Biochemist: The target is a phosphoesterase from the Bacteroidota/Chlorobiota group.

Target sequence: MKKILVLSDTHSFIDDRIIHYASKVDFVIHAGDIGNFEVVKKLKSVSKLYYVYGNIDGNEVRSECNEFELLKIDKIKILLTHISGKKPYYNKKIISKIQLYKPDVLISGHSHILKIEFDKKNNLLFINPGAAGKHGFHKKRTMISFNIDNGKLSKMEVIELGNRAKLSNSIG

Starting minibinder sequence: GIEEYKRRLADLELLNESEIEARGRRYASLVYRAEDEETGEERRLIAHFPDDEIVRAALRPAEPGEDPEELARRSLERYLD

This is the structural model for those sequences.
């Protein structure tokens, strides 16, 4: 069994809540727009990290990671990229990779829109974890976690970073 | 499998094909010359096969003077760590 945390679009922001969840999983997957390389350093200090760069990422981040990743974790193939286009009509370069690799899961970021939906046209689970950073007002900060066990996904959960305040110090 | 993968990528230049032993397992590893579809900038496409099924592929910018075999080795080690 492998425990997975998925986040995206930190835009240079990372706090103790993100680190808390990251420290409890086997893999952290970051779908790009990382921002400051310090985000990478902090995540790597507590978990194994796979990440891709996004459109705002500078040379320090880009030199350490890839434009896309295909990863096989316990029989599940995950295609990771920052910009995919809109399900199920992804951009051309992503469609070609879907046809070549036939992934079970496509993970992307960029839109900051939390989405977990099965894509019948391409026979894959589409995941956007939403944004984990503070970029933009009016948006909830989110991440996604799930398990991979014997080639099956289980315990898919949305983690809301704004209102899990039961972990904060109480008065009294 | 790896032979079908190579057939689908026959139009790309194969820069390196090697067998890399890591963690007691042998991996067929491929490095191709590729291009960014929007900018034309040179890329490297890297893939690893332990037993005819792919376990990793990645696309990244090409760097001056890089050795494709060493690139494949570092890519595999990063996946396994």
């Amino acid at each position: 069994m492998k425990k997975i945390l998925v986040l995206s679009d930190t835009h240079s922001f990372i706090d103790d809540r993100i680190i808390h969840y990251a420290s409890k999983v086997d893999f952290v997957i970051h779908a790009g727009d990382i921002g400051n390389f310090e985000v990478v350093k902090k995540l790597k200090s507590v978990s194994k990290l796979y990440y891709v760069y996004g459109n705002i990422d500078g040379n320090e981040v880009r030199s350490e990671c890839n434009e896309f990743e295909l990863l096989k974790i316990d029989k599940i193939k995950i295609l990771l990229t920052h910009i995919s286009g809109k399900k199920p009509y992804y951009n051309k370069k992503i469609i070609s990779k879907i046809q070549l690799y036939k992934p079970d899961v496509l993970i992307s970021g960029h839109s900051h829109i939390l989405k977990i939906e099965f894509d019948k046209k391409n026979n894959l689970l589409f995941i956007n974890p939403g944004a984990a950073g503070k970029h933009g007002f009016h948006k909830k900060r989110t991440m996604i976690s799930f398990n991979i066990d014997n080639g099956k996904l289980s315990k898919m959960e949305v983690i809301e970073l704004g209102n899990r305040a039961k972990l904060s110090n109480s008065i009294g | 499998g790896i032979e079908e993968y190579k057939r689908r990528l026959a139009d790309l230049e194969l820069l390196n094909e090697s067998e890399i032993e890591a963690r007691g397992r042998r991996y067929a590893s491929l490095v191709y010359r590729a291009e960014d579809e929007e900018t034309g900038e040179e890329r490297r496409l890297i893939a690893h096969f332990p037993d005819d099924e792919i376990v990793r592929a990645a696309l990244r910018p090409a760097e001056p003077g890089e050795d494709p075999e060493e690139l494949a080795r570092r890519s595999l080690e990063r996946y396994l760590d």

Structural biologist: All the structures and binding effects we discuss are computed predictions, not measurements.

Biochemist: What does E37Q/R43N do to the binder?

Structural biologist: It is expected to hurt badly. The binder's loop residue Glu37 rests against target Lys93, and its Arg43, on strand 3, forms a salt bridge with target Glu67. With both changed to neutral amides, no reliable binding pose emerges. Lost charge complementarity is a plausible cause, though the two edits cannot be separated.

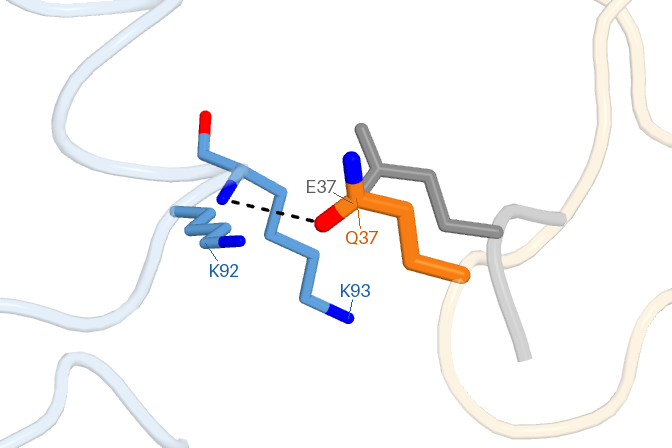
E37Q near target Lys92 and Lys93, with the old side chain in gray, the new one in orange and target residues in blue. Here and below, any dashes link polar atoms that lie close in one sampled model; the text goes by what most predictions agree on, which may be fewer bonds.

Biochemist: How about L59Y/R60Q/L80S?

Structural biologist: The modelled interaction gets much weaker. On the binder's strand 4, Leu59 makes backbone hydrogen bonds with target Glu67 and Phe68 and packs against the latter, while Arg60 hydrogen-bonds to target Asn66. Binder Leu80, in helix 2, only grazes target Lys48. The variant cannot be placed with confidence, perhaps because the strand contacts are disturbed.

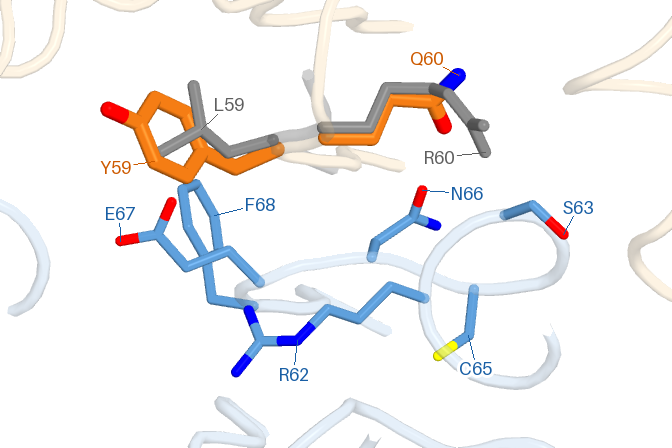
L59Y/R60Q laid onto the parent's pose, with target Asn66, Glu67 and Phe68.

Biochemist: And E53T/I54Y/R56A, where a binder loop leads into strand 4?

Structural biologist: That is predicted to destabilize the complex severely, so the starting design remains the parent sequence. Binder Glu53 and Arg56 form salt bridges with target Lys72 and Glu69, respectively, and Ile54 nestles against target Leu70 and Tyr101. Removing both charges while adding a bulky ring may be why no dependable pose remains.

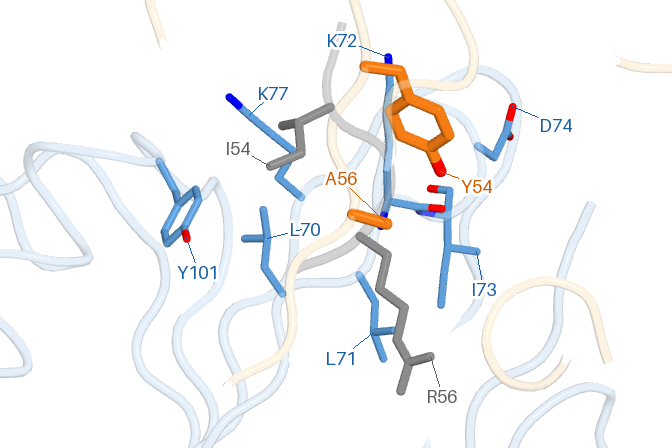
I54Y/R56A overlaid on the parent's pose, near target Leu70, Lys72 and Tyr101.

Biochemist: What happens with I54L/R78Y/L80I?

Structural biologist: This variant is expected to help, and it becomes the parent sequence. Binder Leu54 keeps the hydrophobic contact with target Leu70 and Tyr101. In helix 2, Tyr78 gives up arginine's hydrogen bond to the target's Glu64 backbone, instead lying against target Lys48 and Tyr50 and hydrogen-bonding with Lys48 and the Leu49 backbone. Binder Ile80 remains peripheral. The new aromatic packing may contribute, but no edit can be credited alone.

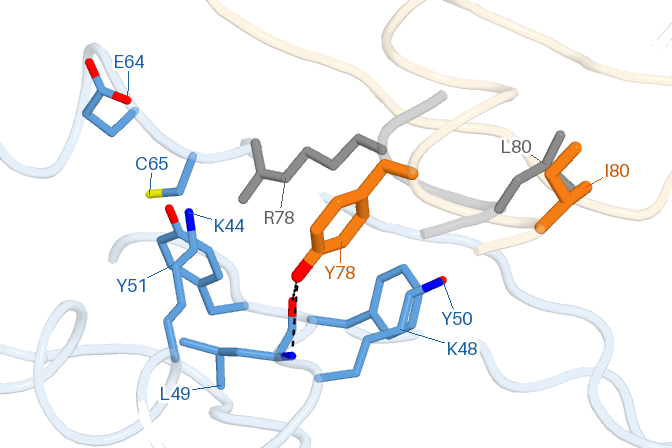
R78Y/L80I with target Lys48, Leu49, Tyr50 and Glu64.

Biochemist: From that parent sequence, what does L45V/Y79Q do?

Structural biologist: It makes the modelled interaction far weaker. In the parent sequence, Leu45 on strand 3 touches target Phe68, while Tyr79 in helix 2 packs against target Leu71 and hydrogen-bonds to the Lys72 backbone. The variant has no trustworthy pose. Both replacements offer less nonpolar surface, which could cost packing at the interface or within the binder.

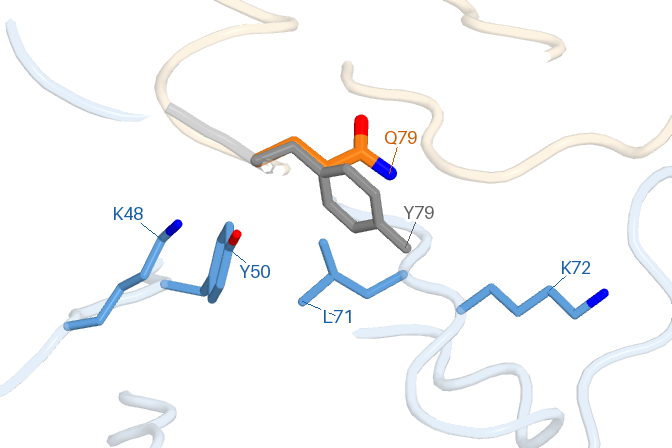
Y79Q laid onto the parent's pose, among target Lys48, Tyr50, Leu71 and Lys72.

Biochemist: What about L59E by itself?

Structural biologist: It is expected to hurt. Binder Glu59 retains the backbone pairing and the contact with target Phe68, and even adds a salt bridge to target Lys97. Elsewhere, some contacts form and others disappear, including binder Tyr78's packing against target Lys48. My inference is that a salt bridge does not repay the cost of putting a carboxylate beside an aromatic ring that suits leucine.

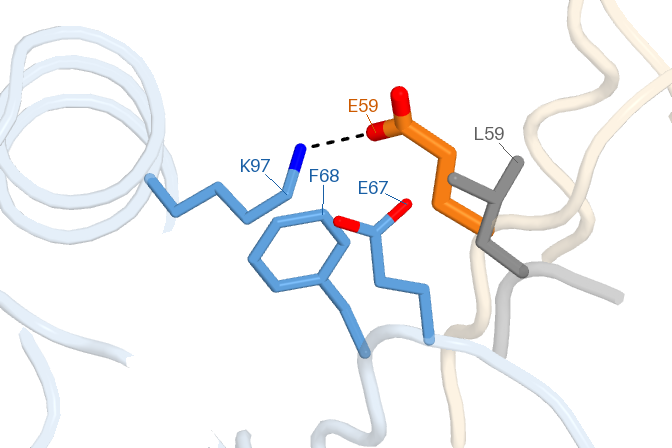
L59E beside target Glu67, Phe68 and Lys97.

Biochemist: And Y5V, in the binder's first helix?

Structural biologist: That edit is predicted to destabilize the complex greatly. Binder Tyr5 lies against target Leu100 and Tyr101 and hydrogen-bonds to the latter, whereas valine scarcely reaches Leu100. This patch on a target helix appears to need tyrosine's reach, its ring or its hydroxyl, and valine supplies none of them.

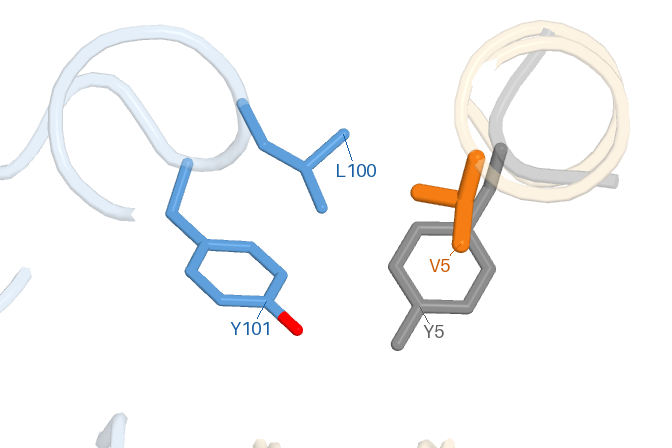
Y5V with target Leu100 and Tyr101.

Biochemist: How does L59G/P61V/Y78E fare?

Structural biologist: The modelled interaction gets weaker. Binder Gly59 preserves the backbone hydrogen bonds but has no side chain to pack against target Phe68. Farther along strand 4, Val61 loses proline's contact with target Tyr53. Binder Glu78 keeps a backbone bond to target Lys48 but loses the packing against Lys48 and Tyr50. Together, these suggest that backbone bonds need support from side chains.

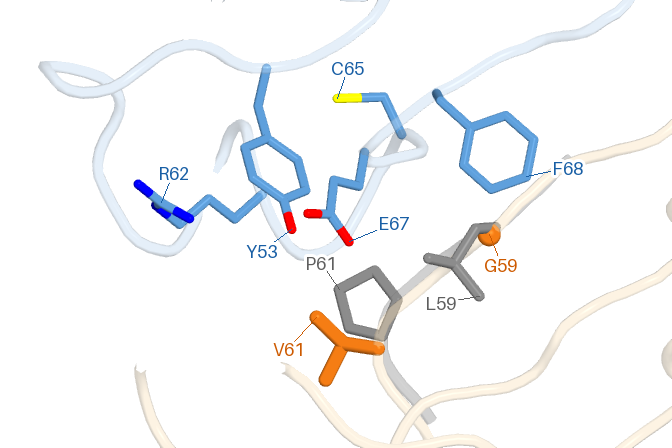
L59G/P61V near target Tyr53, Glu67 and Phe68.

Biochemist: What is the prediction for R43P/Y79Q?

Structural biologist: It is expected to hurt a great deal, leaving no convincing pose. The binder gives up the arginine that pairs with target Glu67 and the tyrosine that meets target Leu71 and Lys72. Proline, lacking a backbone amide hydrogen, may also distort strand 3. Both variants containing Y79Q fare very poorly, although neither isolates it.

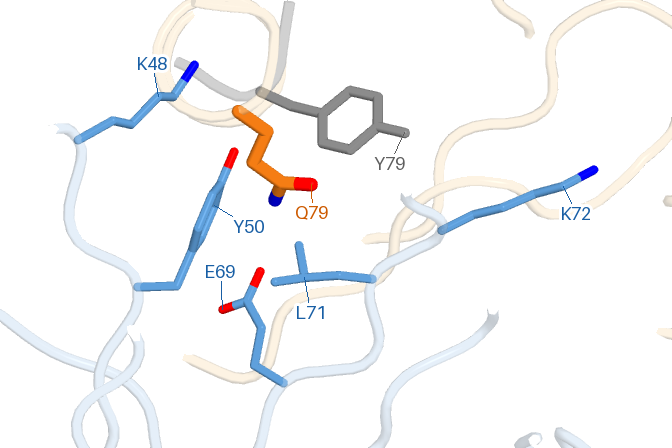
Y79Q overlaid on the parent's pose, with target Tyr50, Glu69, Leu71 and Lys72.

Biochemist: And R56N/Y78R?

Structural biologist: This pair is predicted to stabilize the complex and is carried forward. Binder Asn56 trades arginine's salt bridge with target Glu69 and contact with Leu71 for hydrogen bonds to Glu69 and the Leu70 backbone. A short amide may fit well beside the paired strands. The restored binder Arg78 again bonds to the target's Glu64 backbone. Elsewhere, binder Asp36 gains a salt bridge with target Lys93, and binder Leu9 meets target Leu100. Either edit, or both, could be responsible.

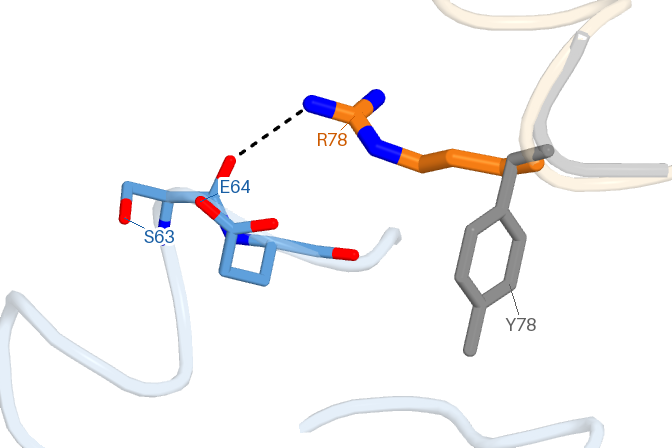
Y78R near target Ser63 and Glu64, with the old binder laid onto the new pose.

Biochemist: What does S75Q, in helix 2, do?

Structural biologist: The modelled interaction gets stronger, making this the parent sequence. Binder Ser75 has no consistent contact with the target, while Gln75 hydrogen-bonds to target Asn66 and Glu69. The longer side chain apparently spans a gap that serine cannot, bringing an amide that can both donate and accept hydrogen bonds.

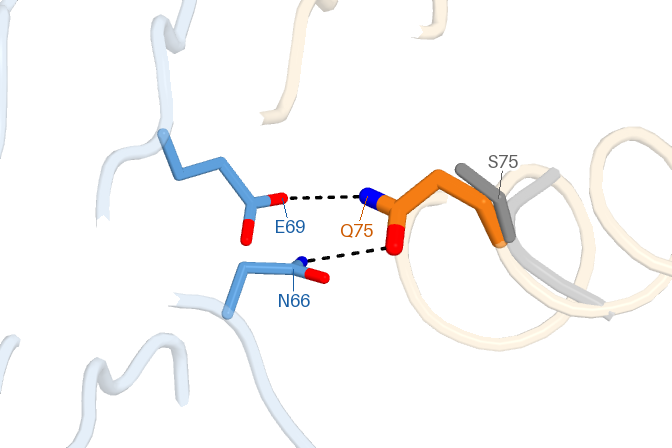
S75Q with target Asn66 and Glu69.

Biochemist: How about L45I, on strand 3?

Structural biologist: Predicted binding is essentially unchanged, and the parent sequence keeps leucine. Binder Leu45 now only brushes target Tyr101, as does isoleucine, which is similarly sized and hydrophobic. Binder Leu9 and Glu37 lose contacts with target Leu100 and Lys93, respectively, at no evident cost.

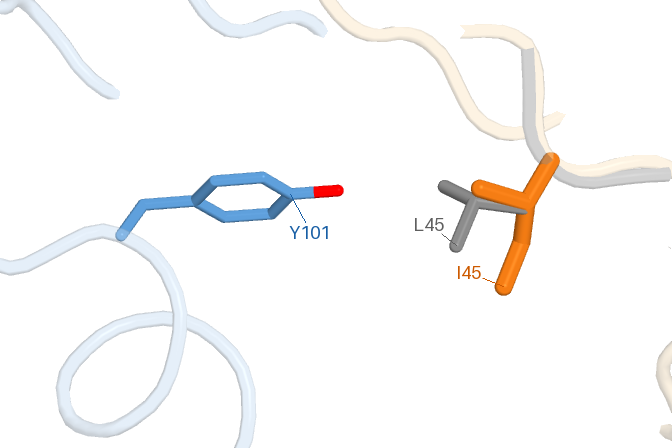
L45I beside target Tyr101.

Biochemist: And I80T, near the end of helix 2?

Structural biologist: It is expected neither to help nor to hurt, so isoleucine stays. Binder Ile80 hardly reaches target Lys48, and threonine makes no lasting contact, suggesting that this side chain matters little to the interface. Binder Arg60 also loses its hydrogen bond to target Asn66 without an apparent penalty.

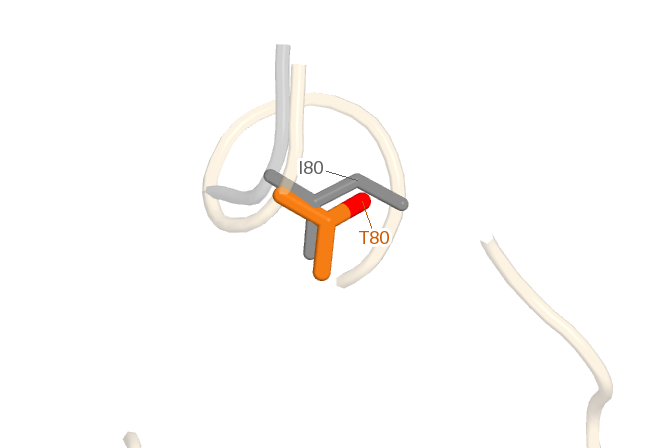
I80T, with no target residue close enough to be drawn.

Biochemist: What happens with L45D?

Structural biologist: It is predicted to destabilize the complex drastically, with no reliable pose left. Binder Leu45's faint contact with target Tyr101 does not explain so large an effect. Since isoleucine is tolerated, this position may support the binder's own fold, where a charged residue poorly suited to strands would be disruptive.

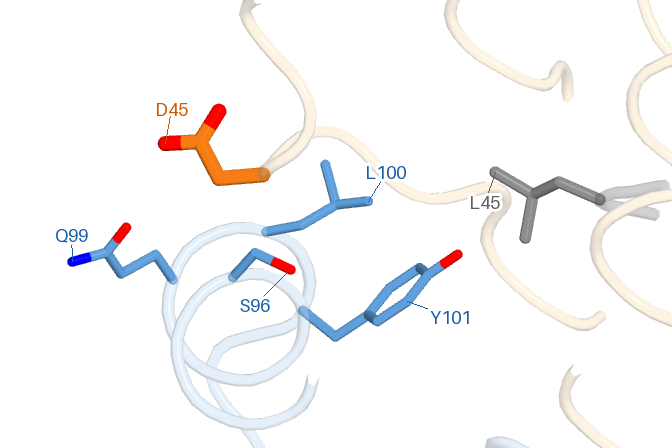
L45D laid onto the parent's pose, near target Ser96, Gln99, Leu100 and Tyr101.

Biochemist: What about A57H, on strand 4?

Structural biologist: The modelled interaction becomes much weaker. Binder Ala57 pairs with the target's Leu70 backbone and touches Tyr101. Histidine keeps those contacts, adding packing against target Phe68 and Leu70 and a hydrogen bond to Tyr101. However, the binder shifts, and its Leu9 and Glu37 lose contacts with target Leu100 and Lys93. The ring probably needs more room than the original pose allows, so extra local contacts can be misleading.

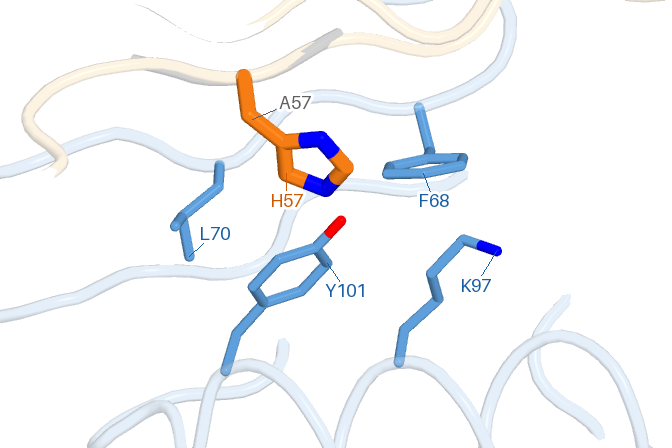
A57H among target Phe68, Leu70, Lys97 and Tyr101.

Biochemist: How does N56Y/A57S/P61Y compare with the parent sequence?

Structural biologist: It is expected to hurt severely, and its placement is uncertain. Strand 4 loses the amide that bonds to target Glu69 and Leu70, gains a hydroxyl where alanine meets target Tyr101, and swaps the proline against target Tyr53 for a large aromatic group. Crowding along the paired strands is plausible, but the blame cannot be divided.

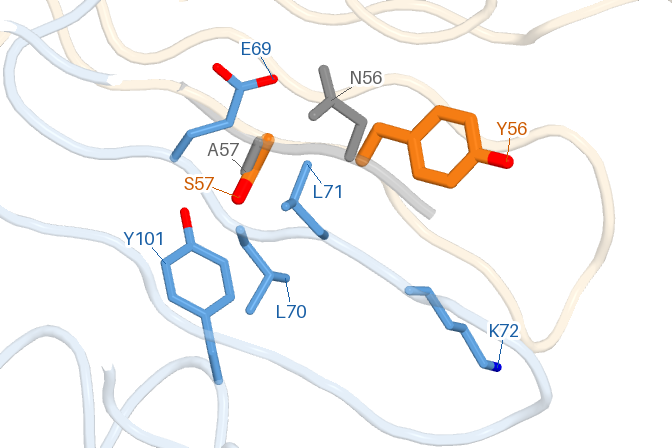
N56Y/A57S overlaid on the parent's pose, near target Glu69, Leu70 and Tyr101.

Biochemist: And L54I/N56Y/L59S?

Structural biologist: That is predicted to destabilize the complex sharply, and no credible pose results. Isoleucine at binder position 54 already packs against target Leu70 and Tyr101 in the starting design, so the other edits are likelier causes. Binder Tyr56 replaces the compact hydrogen-bonding amide, and Ser59 offers target Phe68 little nonpolar surface.

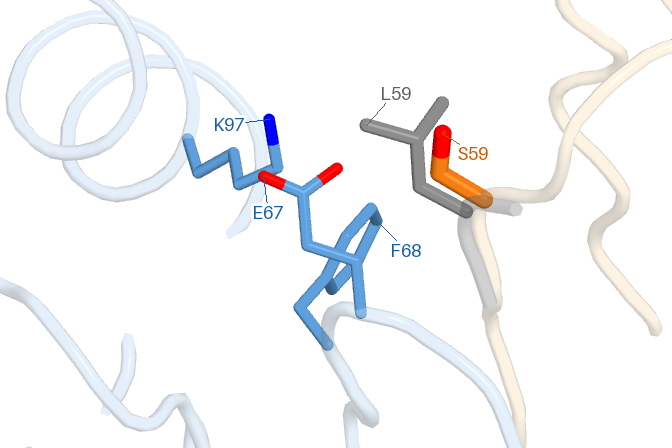
L59S with target Glu67, Phe68 and Lys97.

Biochemist: Which design comes out best overall?

Structural biologist: The one carrying I54L/R56N/S75Q/L80I, with position 78 back at its original arginine. Its modelled interaction is far stronger than the starting design's, and its interface is predicted with confidence.

Final sequence: GIEEYKRRLADLELLNESEIEARGRRYASLVYRAEDEETGEERRLIAHFPDDELVNAALRPAEPGEDPEELARRQLERYID

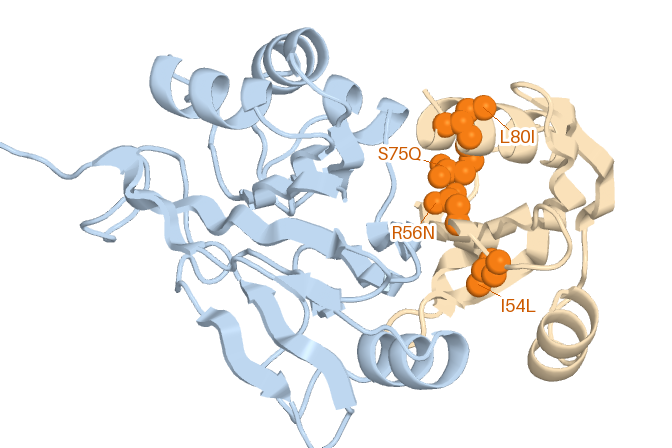
The whole final complex, with the target in pale blue, the binder in pale orange and side chains that differ from the start as orange spheres.

Biochemist: So what does this target want from a binder?

Structural biologist: The predictions favor a binder strand whose Val55, Ala57 and Leu59 pair backbone to backbone with the target strand running from Glu67 to Lys72. Nonpolar packing surrounds it: an aliphatic residue at binder position 54 against target Leu70 and Tyr101, a small alanine at 57, leucine at 59 against target Phe68, and proline at 61 against target Tyr53. Binder Tyr5 covers target Leu100 and Tyr101, while binder Tyr79 meets target Tyr50 and Leu71.

For polar contacts, they favor glutamine at binder position 75, reaching target Asn66 and Glu69. Binder Asn56 and Arg78, and the salt bridges from binder Arg43 and Glu53, also look useful, though their support, like that for Pro61 and Tyr79, comes from combined edits. The predictions argue against bulk at 57, shrinking Tyr5, putting a negative charge at 45 or 59, and stripping side-chain packing from the strand even when its backbone bonds survive.